User: The target is an ArsR/SmtB family transcription factor from Gulosibacter: MSNSPALPSPARRGSGFAWPGRVGDEAISADAAAALADALAIVADTARIRILSLLASHDPRPMTVTELTEALGCSQATVSHHLKLLVAAEVVTVERAGNWRLYRPDADALGRLIASVSTHD

The starting binder is a nanobody: QVQLQESGGGLVQAGGSLRLSCAASGRTFSKYAMGWFRQAPGKEREFVAAIGAILGSTYDADSVKGRFAISRDNAKNTVYLQMNSLKPEDTAVYYCAALKPGGAYPSDDEYQYWGQGTQVTVSS

Backbone model:
């Protein structure tokens, strides 16, 4: 077995996206910019932010569509649509338990997404 | 509307490595989360690993955690499964699949498009 030890390097954000203009960083590629824009666009919505907040306030207990519907006062179809988008953006995870879908926030993924547009790193 | 084709399978000794590839053709591979499943003869198909479309978050079954790594290259419309430290119990047909938006990663009935499979055989 051979190892190729990587040189230690300064900490970088773990998302795979780098904000342009950082020392040593190249400008974001078109593909990476499109992916970042898609994820940010999904989060930039009043109802979806409210869903993320509700999920975070119940963490570590997951929530169902019914519970979110009751909290938001939206139709079940509307809440399900929002959850589908949030799962696709990888900021919410879903598990199946029998006929129920249980939703949890992915705070690490959301943190990495926000860090991708931060200039502090 | 997405066609998937696996490759890279074969015969390998226990402790060895293989890398599987899944080439996609058709529309917009890049918008789908992708998964690998496997099925040994006489057994139910089982989840192996999945990777998200946007942030590339990965999810591994416990039975392969630490040994297998899923990755994707959207420019090449390809998903990979790097398989290390192979065991005879990893012997199976391996399938690549595209997840319906909003689906649960391990739930095979939530995958919309499937490849035809590639055989991996691990000899003791």
């Amino acid at each position: 077995m051979s190892n190729s030890p990587a040189l230690p390097s300064p900490a970088r954000r773990g998302s795979g996206f780098a904000w342009p203009g950082r020392v040593g960083d190249e400008a974001i590629s078109a593909d990476a910019a499109a992916a970042l824009a898609d994820a940010l666009a999904i989060v930039a919505d009043t109802a979806r932010i409210r869903i993320l907040s509700l999920l975070a306030s119940h963490d570590p207990r997951p929530m169902t569509v019914t519970e979110l519907t009751e909290a938001l006062g939206c139709s079940q179809a509307t809440v399900s649509h929002h959850l589908k988008l949030l799962v696709a953006a990888e900021v919410v995870t879903v598990e199946r338990a029998g006929n129920w879908r249980l939703y949890r926030p992915d705070a690490d993924a959301l943190g990495r997404l926000i860090a991708s547009v931060s200039t502090h790193d | 509307q997405v066609q998937l084709q696996e490759s890279g399978g074969g015969l390998v000794q226990a402790g060895g490595s293989l890398r599987l590839s899944c080439a996609a053709s058709g529309r917009t591979f890049s918008k789908y989360a992708m998964g690998w499943f496997r099925q040994a003869p006489g057994k139910e198909r089982e989840f192996v690993a999945a990777i998200g479309a946007i942030l590339g978050s990965t999810y591994d079954a416990d039975s392969v955690k630490g040994r297998f790594a899923i990755s994707r290259d959207n420019a090449k419309n390809t998903v990979y499964l790097q398989m290390n430290s192979l065991k005879p119990e990893d012997t199976a047909v391996y399938y690549c699949a595209a997840l319906k938006p909003g689906g649960a990663y391990p739930s095979d009935d939530e995958y919309q498009y499937w490849g035809q499979g590639t055989q991996v055989t691990v000899s003791s």

How does it sit on the target?

Expert: The poses and outcomes here all come from structure prediction rather than experiment. Numbering runs sequentially along each chain, without an antibody scheme.

The binder's CDR2 backbone, from A53 to S57, hydrogen-bonds to target loop residue E90, while I54 rests on target A39. In CDR3, P101 and A104 lie against target K84 and V94, respectively. Binder D109 and E110 form salt bridges with target R96, and E110 also reaches target R101.

User: Does K31L/K100D/S107E reduce the binder's affinity for the target?

Expert: No, predicted affinity increases, making this the parent, the design that later substitutions build on. Binder S107 only grazes target R96, whereas the longer, acidic E107 lies against it and forms a salt bridge. That plausibly helps, although the step does not separate it from the substitutions at 31 and 100, which make no lasting contact before or after.

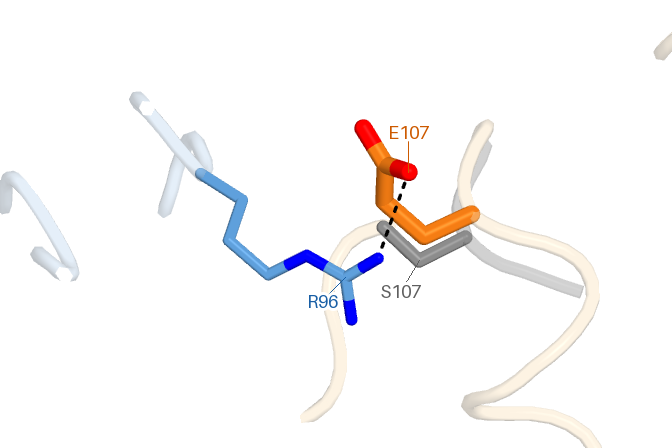
S107E beside target R96, with the old side chain gray, the new one orange and target residues blue. Dashes in these pictures mark polar contacts in a single prediction; a bond that most other predictions lack is treated as absent in the text.

User: Any binding penalty from S57Y/E107Q?

Expert: Yes, a penalty is predicted, so the parent stays. The pose shifts, bringing binder Y57 against target A109 and R112, and binder L55 against target A39. However, position 57 keeps only its backbone hydrogen bond to target E90, and neutral Q107 touches target R96 without a salt bridge. The added packing apparently cannot repay those polar losses.

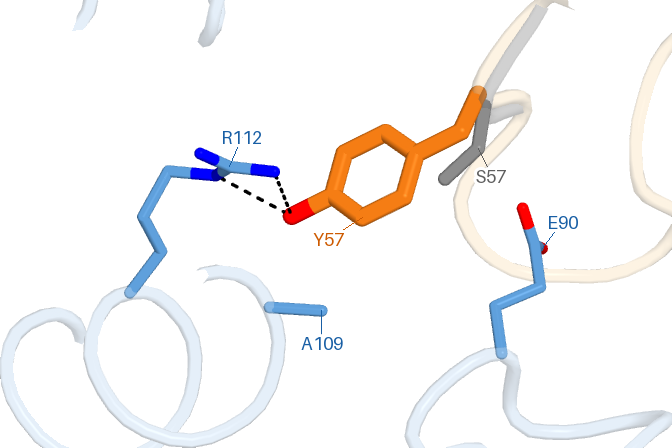
S57Y with target E90, A109 and R112, the old binder laid onto the new pose.

User: Explain whether G56I gains or loses affinity compared with the parent.

Expert: Neither; predicted affinity is about the same, and the substitution is not kept. Binder position 56 holds target E90 through its backbone, which isoleucine also does. A new contact between binder L55 and target L113 brings no evident benefit.

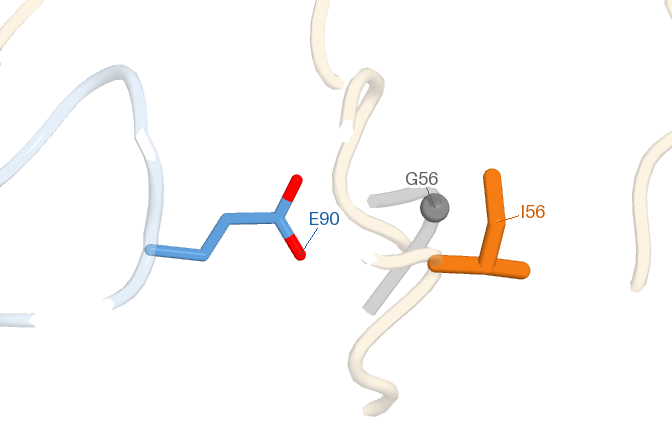
G56I beside target E90.

User: Does Y59R leave binding intact?

Expert: No, it severely impairs predicted binding and is dropped. Binder Y59 has no stable target contact in this parent, and the variant cannot be placed reliably, so the contacts do not explain the loss.

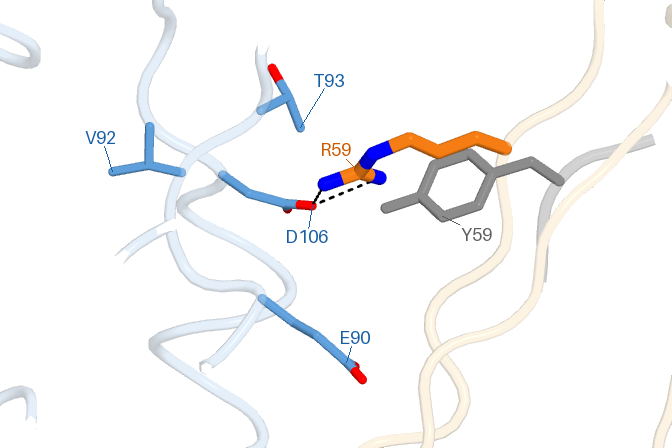
Y59R with target E90, V92, T93 and D106.

User: Does Y105A reduce affinity?

Expert: Yes, predicted affinity falls sharply, with no dependable pose, and the parent stands. Binder Y105 only brushes target E90. Its ring may instead support the shape of CDR3, which alanine's methyl group could not do.

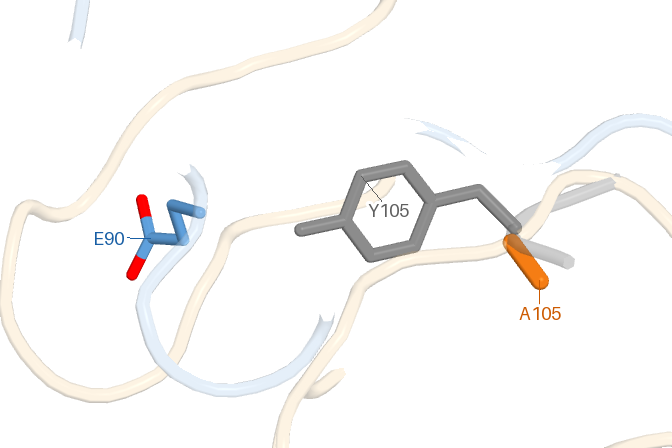
Y105A near target E90, the variant laid onto the parent's pose.

User: Any binding penalty from G52L/L55I?

Expert: Yes, a large predicted penalty, so neither is kept. In the parent, binder G52 skims target E90, while L55 packs against that glutamate and bonds to it through the backbone. The variant has no convincing placement. Added bulk at 52 or branching near the backbone at 55 could distort this turn.

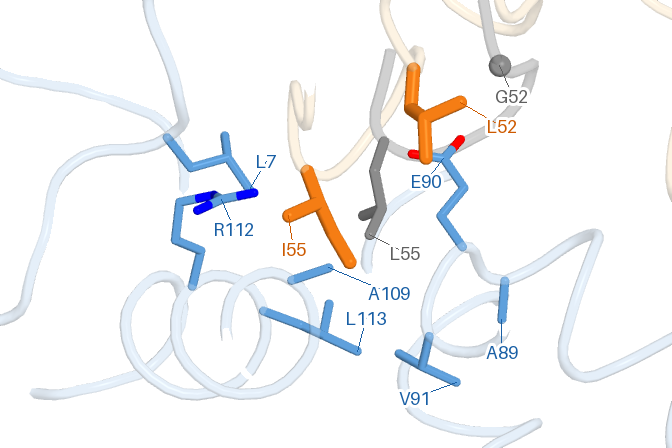
G52L/L55I with target residues including A89, E90, A109 and L113.

User: Does S57T/E110F/Q112L gain or lose affinity against the parent?

Expert: It is predicted to lose heavily, yields no reliable pose and is discarded. Phenylalanine cannot reproduce binder E110's salt bridges with target R96 and R101, and threonine adds a methyl where binder S57 bonds to target E90. Either could matter. Binder Q112 has no persistent contact to lose.

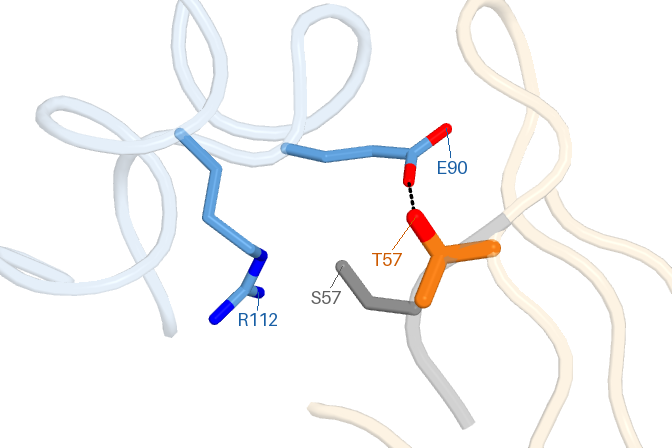
S57T with target E90 and R112.

User: Does P101W leave binding intact?

Expert: No, modelled binding is much weaker, and proline stays. Binder P101 lightly touches target K84, and the variant's placement is uncertain. Tryptophan may be too large here, or CDR3 may need proline's rigidity.

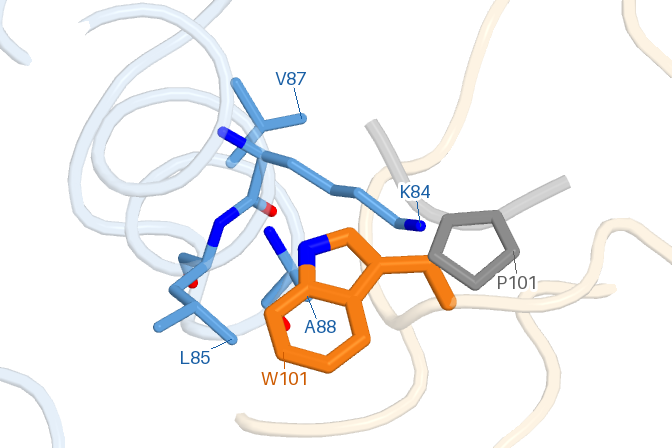
P101W with target K84, L85, V87 and A88, the variant laid onto the parent's pose.

User: Does A53R/S57Y/E107Q lower affinity?

Expert: Yes, computed affinity drops steeply, so the parent is unchanged. S57Y/E107Q already gives up a hydrogen bond to target E90 and a salt bridge to target R96, but adding A53R leaves no trustworthy pose at all. Binder A53 bonds to target E90 through its backbone, and a long arginine may crowd that arrangement, at least alongside Y57.

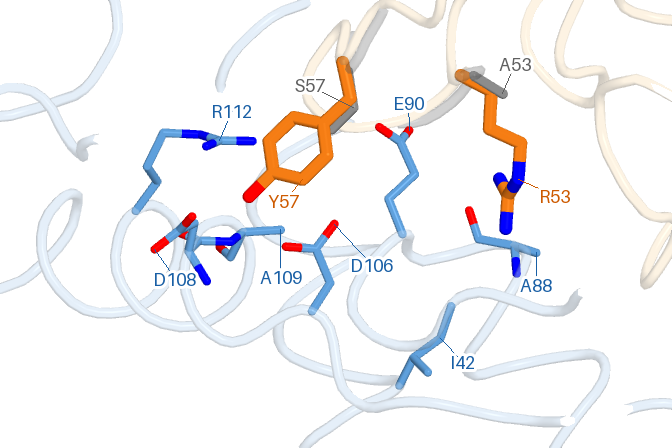
A53R/S57Y with target residues including I42, E90, A109 and R112, the variant laid onto the parent's pose.

User: Any binding penalty from P106R/D108S?

Expert: None; it's a predicted bonus, and this becomes the parent. Binder P106 has no regular partner, but R106 forms a salt bridge with target E95. Position 108 makes no steady contact either way. Elsewhere, binder L55 meets target L113, and binder Y59 rests on target T93 and hydrogen-bonds to target D106. The new charge pair is a plausible contributor, though neither substitution is tested alone.

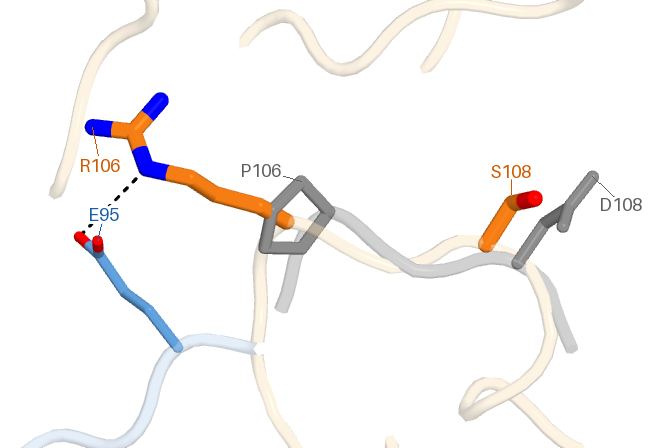
P106R/D108S with target E95.

User: Explain whether I54P/G103V gains or loses affinity.

Expert: It loses a great deal of predicted affinity and is set aside. Proline has no backbone NH, and binder P54 gives up the hydrogen bond to target E90 and the packing on A39, lying against A89 and E90 instead. Binder V103 grazes target V87 and V94 as glycine does, but no longer R101. Binder P101 gains target A88, while Y59 leaves target T93. The missing hydrogen bond is a likely cause, though valine may share the blame.

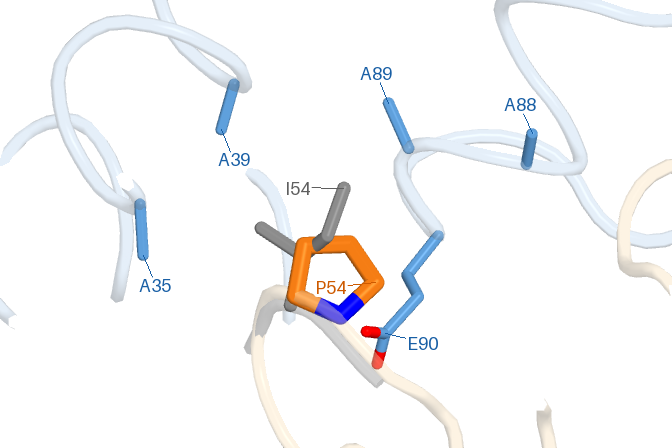
I54P with target A35, A39, A88, A89 and E90.

User: Does L55V/Y59N/D109N leave binding intact?

Expert: No, predicted binding suffers badly, and the parent holds. The shorter binder V55 keeps target E90 but loses A109 and L113, and binder N59 loses tyrosine's contacts with target T93 and D106. Neutral N109 in the binder hardly reaches target R96, whose salt bridge to binder E107 also goes. Both loops seem to loosen, despite binder I54 picking up target A35.

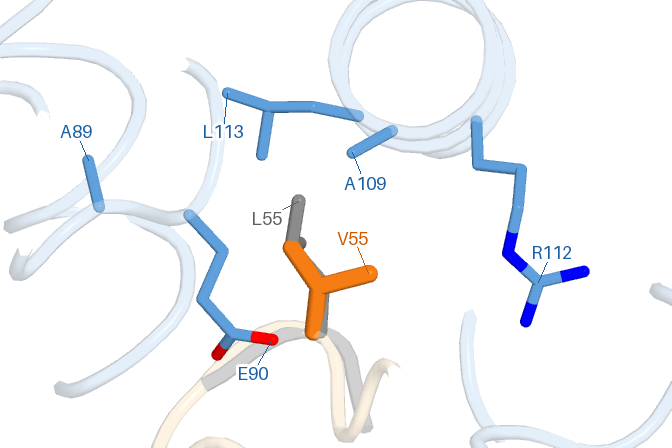
L55V with target A89, E90, A109, R112 and L113.

User: Does L99T reduce affinity?

Expert: No, predicted affinity rises, and T99 joins the parent. Neither residue makes sustained target contact, so the smaller, polar threonine may act through the base of CDR3. Binder L55 trades target L113 for A39, binder P101 gains target A88, and binder Y59 loses target T93 and D106. These mixed changes do not clearly explain the gain.

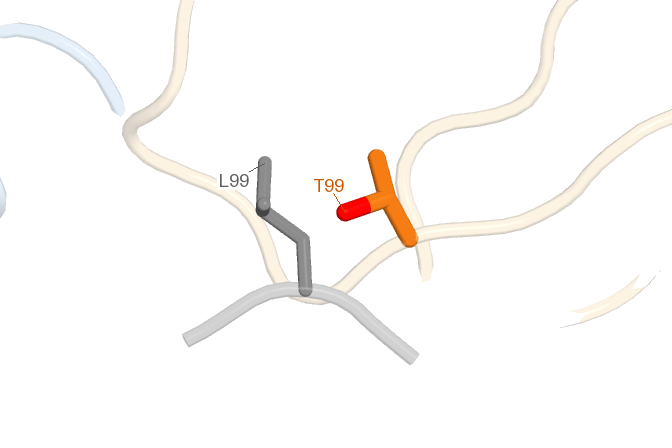
L99T, with no target residue close enough to be drawn.

User: Any binding penalty from I54L/D109Y/E110D?

Expert: Yes, a predicted penalty, so none carries forward. Binder L54 keeps isoleucine's contacts and adds target A35. But binder Y109 rests on target R96 without a salt bridge, and the shorter D110 pairs with target R96 but not R101. Binder E107 also stops packing against R96. Poorer charge pairing probably outweighs the extra contact.

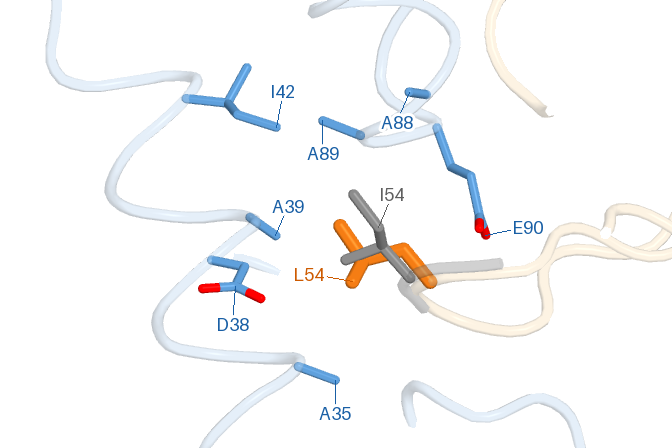
I54L with target residues including A35, D38, A39 and E90.

User: Does G102Y/Y105H gain or lose affinity compared with the parent?

Expert: It is predicted to lose substantially and is not adopted. Binder Y102 presses on target K84 and A88, which glycine only brushes, while binder H105 loses tyrosine's light touch on target V87 and A88. Such modest changes hardly explain the drop; an altered CDR3 shape might.

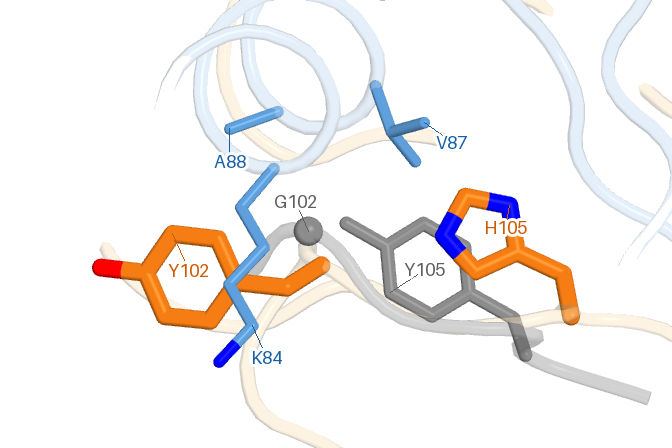
G102Y/Y105H with target K84, V87 and A88.

User: Which design comes out best?

Expert: The one carrying K31L/L99T/K100D/P106R/S107E/D108S is predicted to bind far better than the start, with moderate confidence in its interface: QVQLQESGGGLVQAGGSLRLSCAASGRTFSLYAMGWFRQAPGKEREFVAAIGAILGSTYDADSVKGRFAISRDNAKNTVYLQMNSLKPEDTAVYYCAATDPGGAYRESDEYQYWGQGTQVTVSS

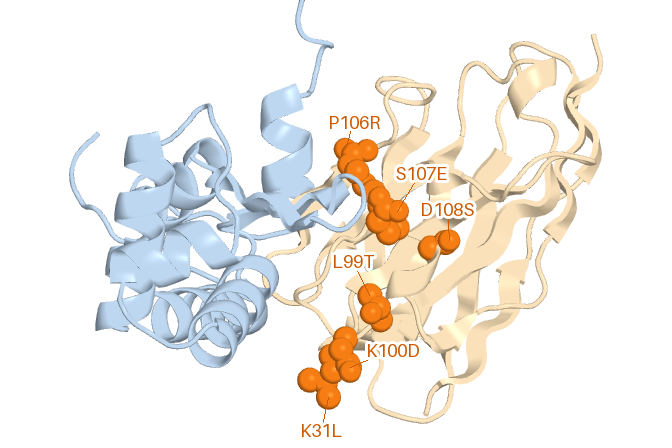
The final complex, target pale blue and binder pale orange, with side chains that differ from the start as orange spheres.

User: What does this target want from a binder?

Expert: The predictions favor two anchors. One is the binder's backbone from 53 to 57, wrapped around target E90. It works with a small A53, hydrophobic I54 and L55 against target A39, and the hydrogen-bonding hydroxyl of S57; position 56 tolerates isoleucine. The other is acidic CDR3 residues facing target arginines: binder E107 and D109 at R96, and E110, long enough to bridge both R96 and R101. Compact binder P101 and A104 add packing on target A88 and V94. Binder R106, which can pair with target E95, and T99, which seems to act indirectly, also appear worth keeping.

The predictions disfavor the binder substitutions Y59R, P101W and Y105A, even though the residues replaced make little contact at the time. With less certainty, because the substitutions come in groups, they also argue against proline at binder position 54, bulk at 52, 53, 57 or 102, and neutralizing or shortening the acids at 107, 109 and 110.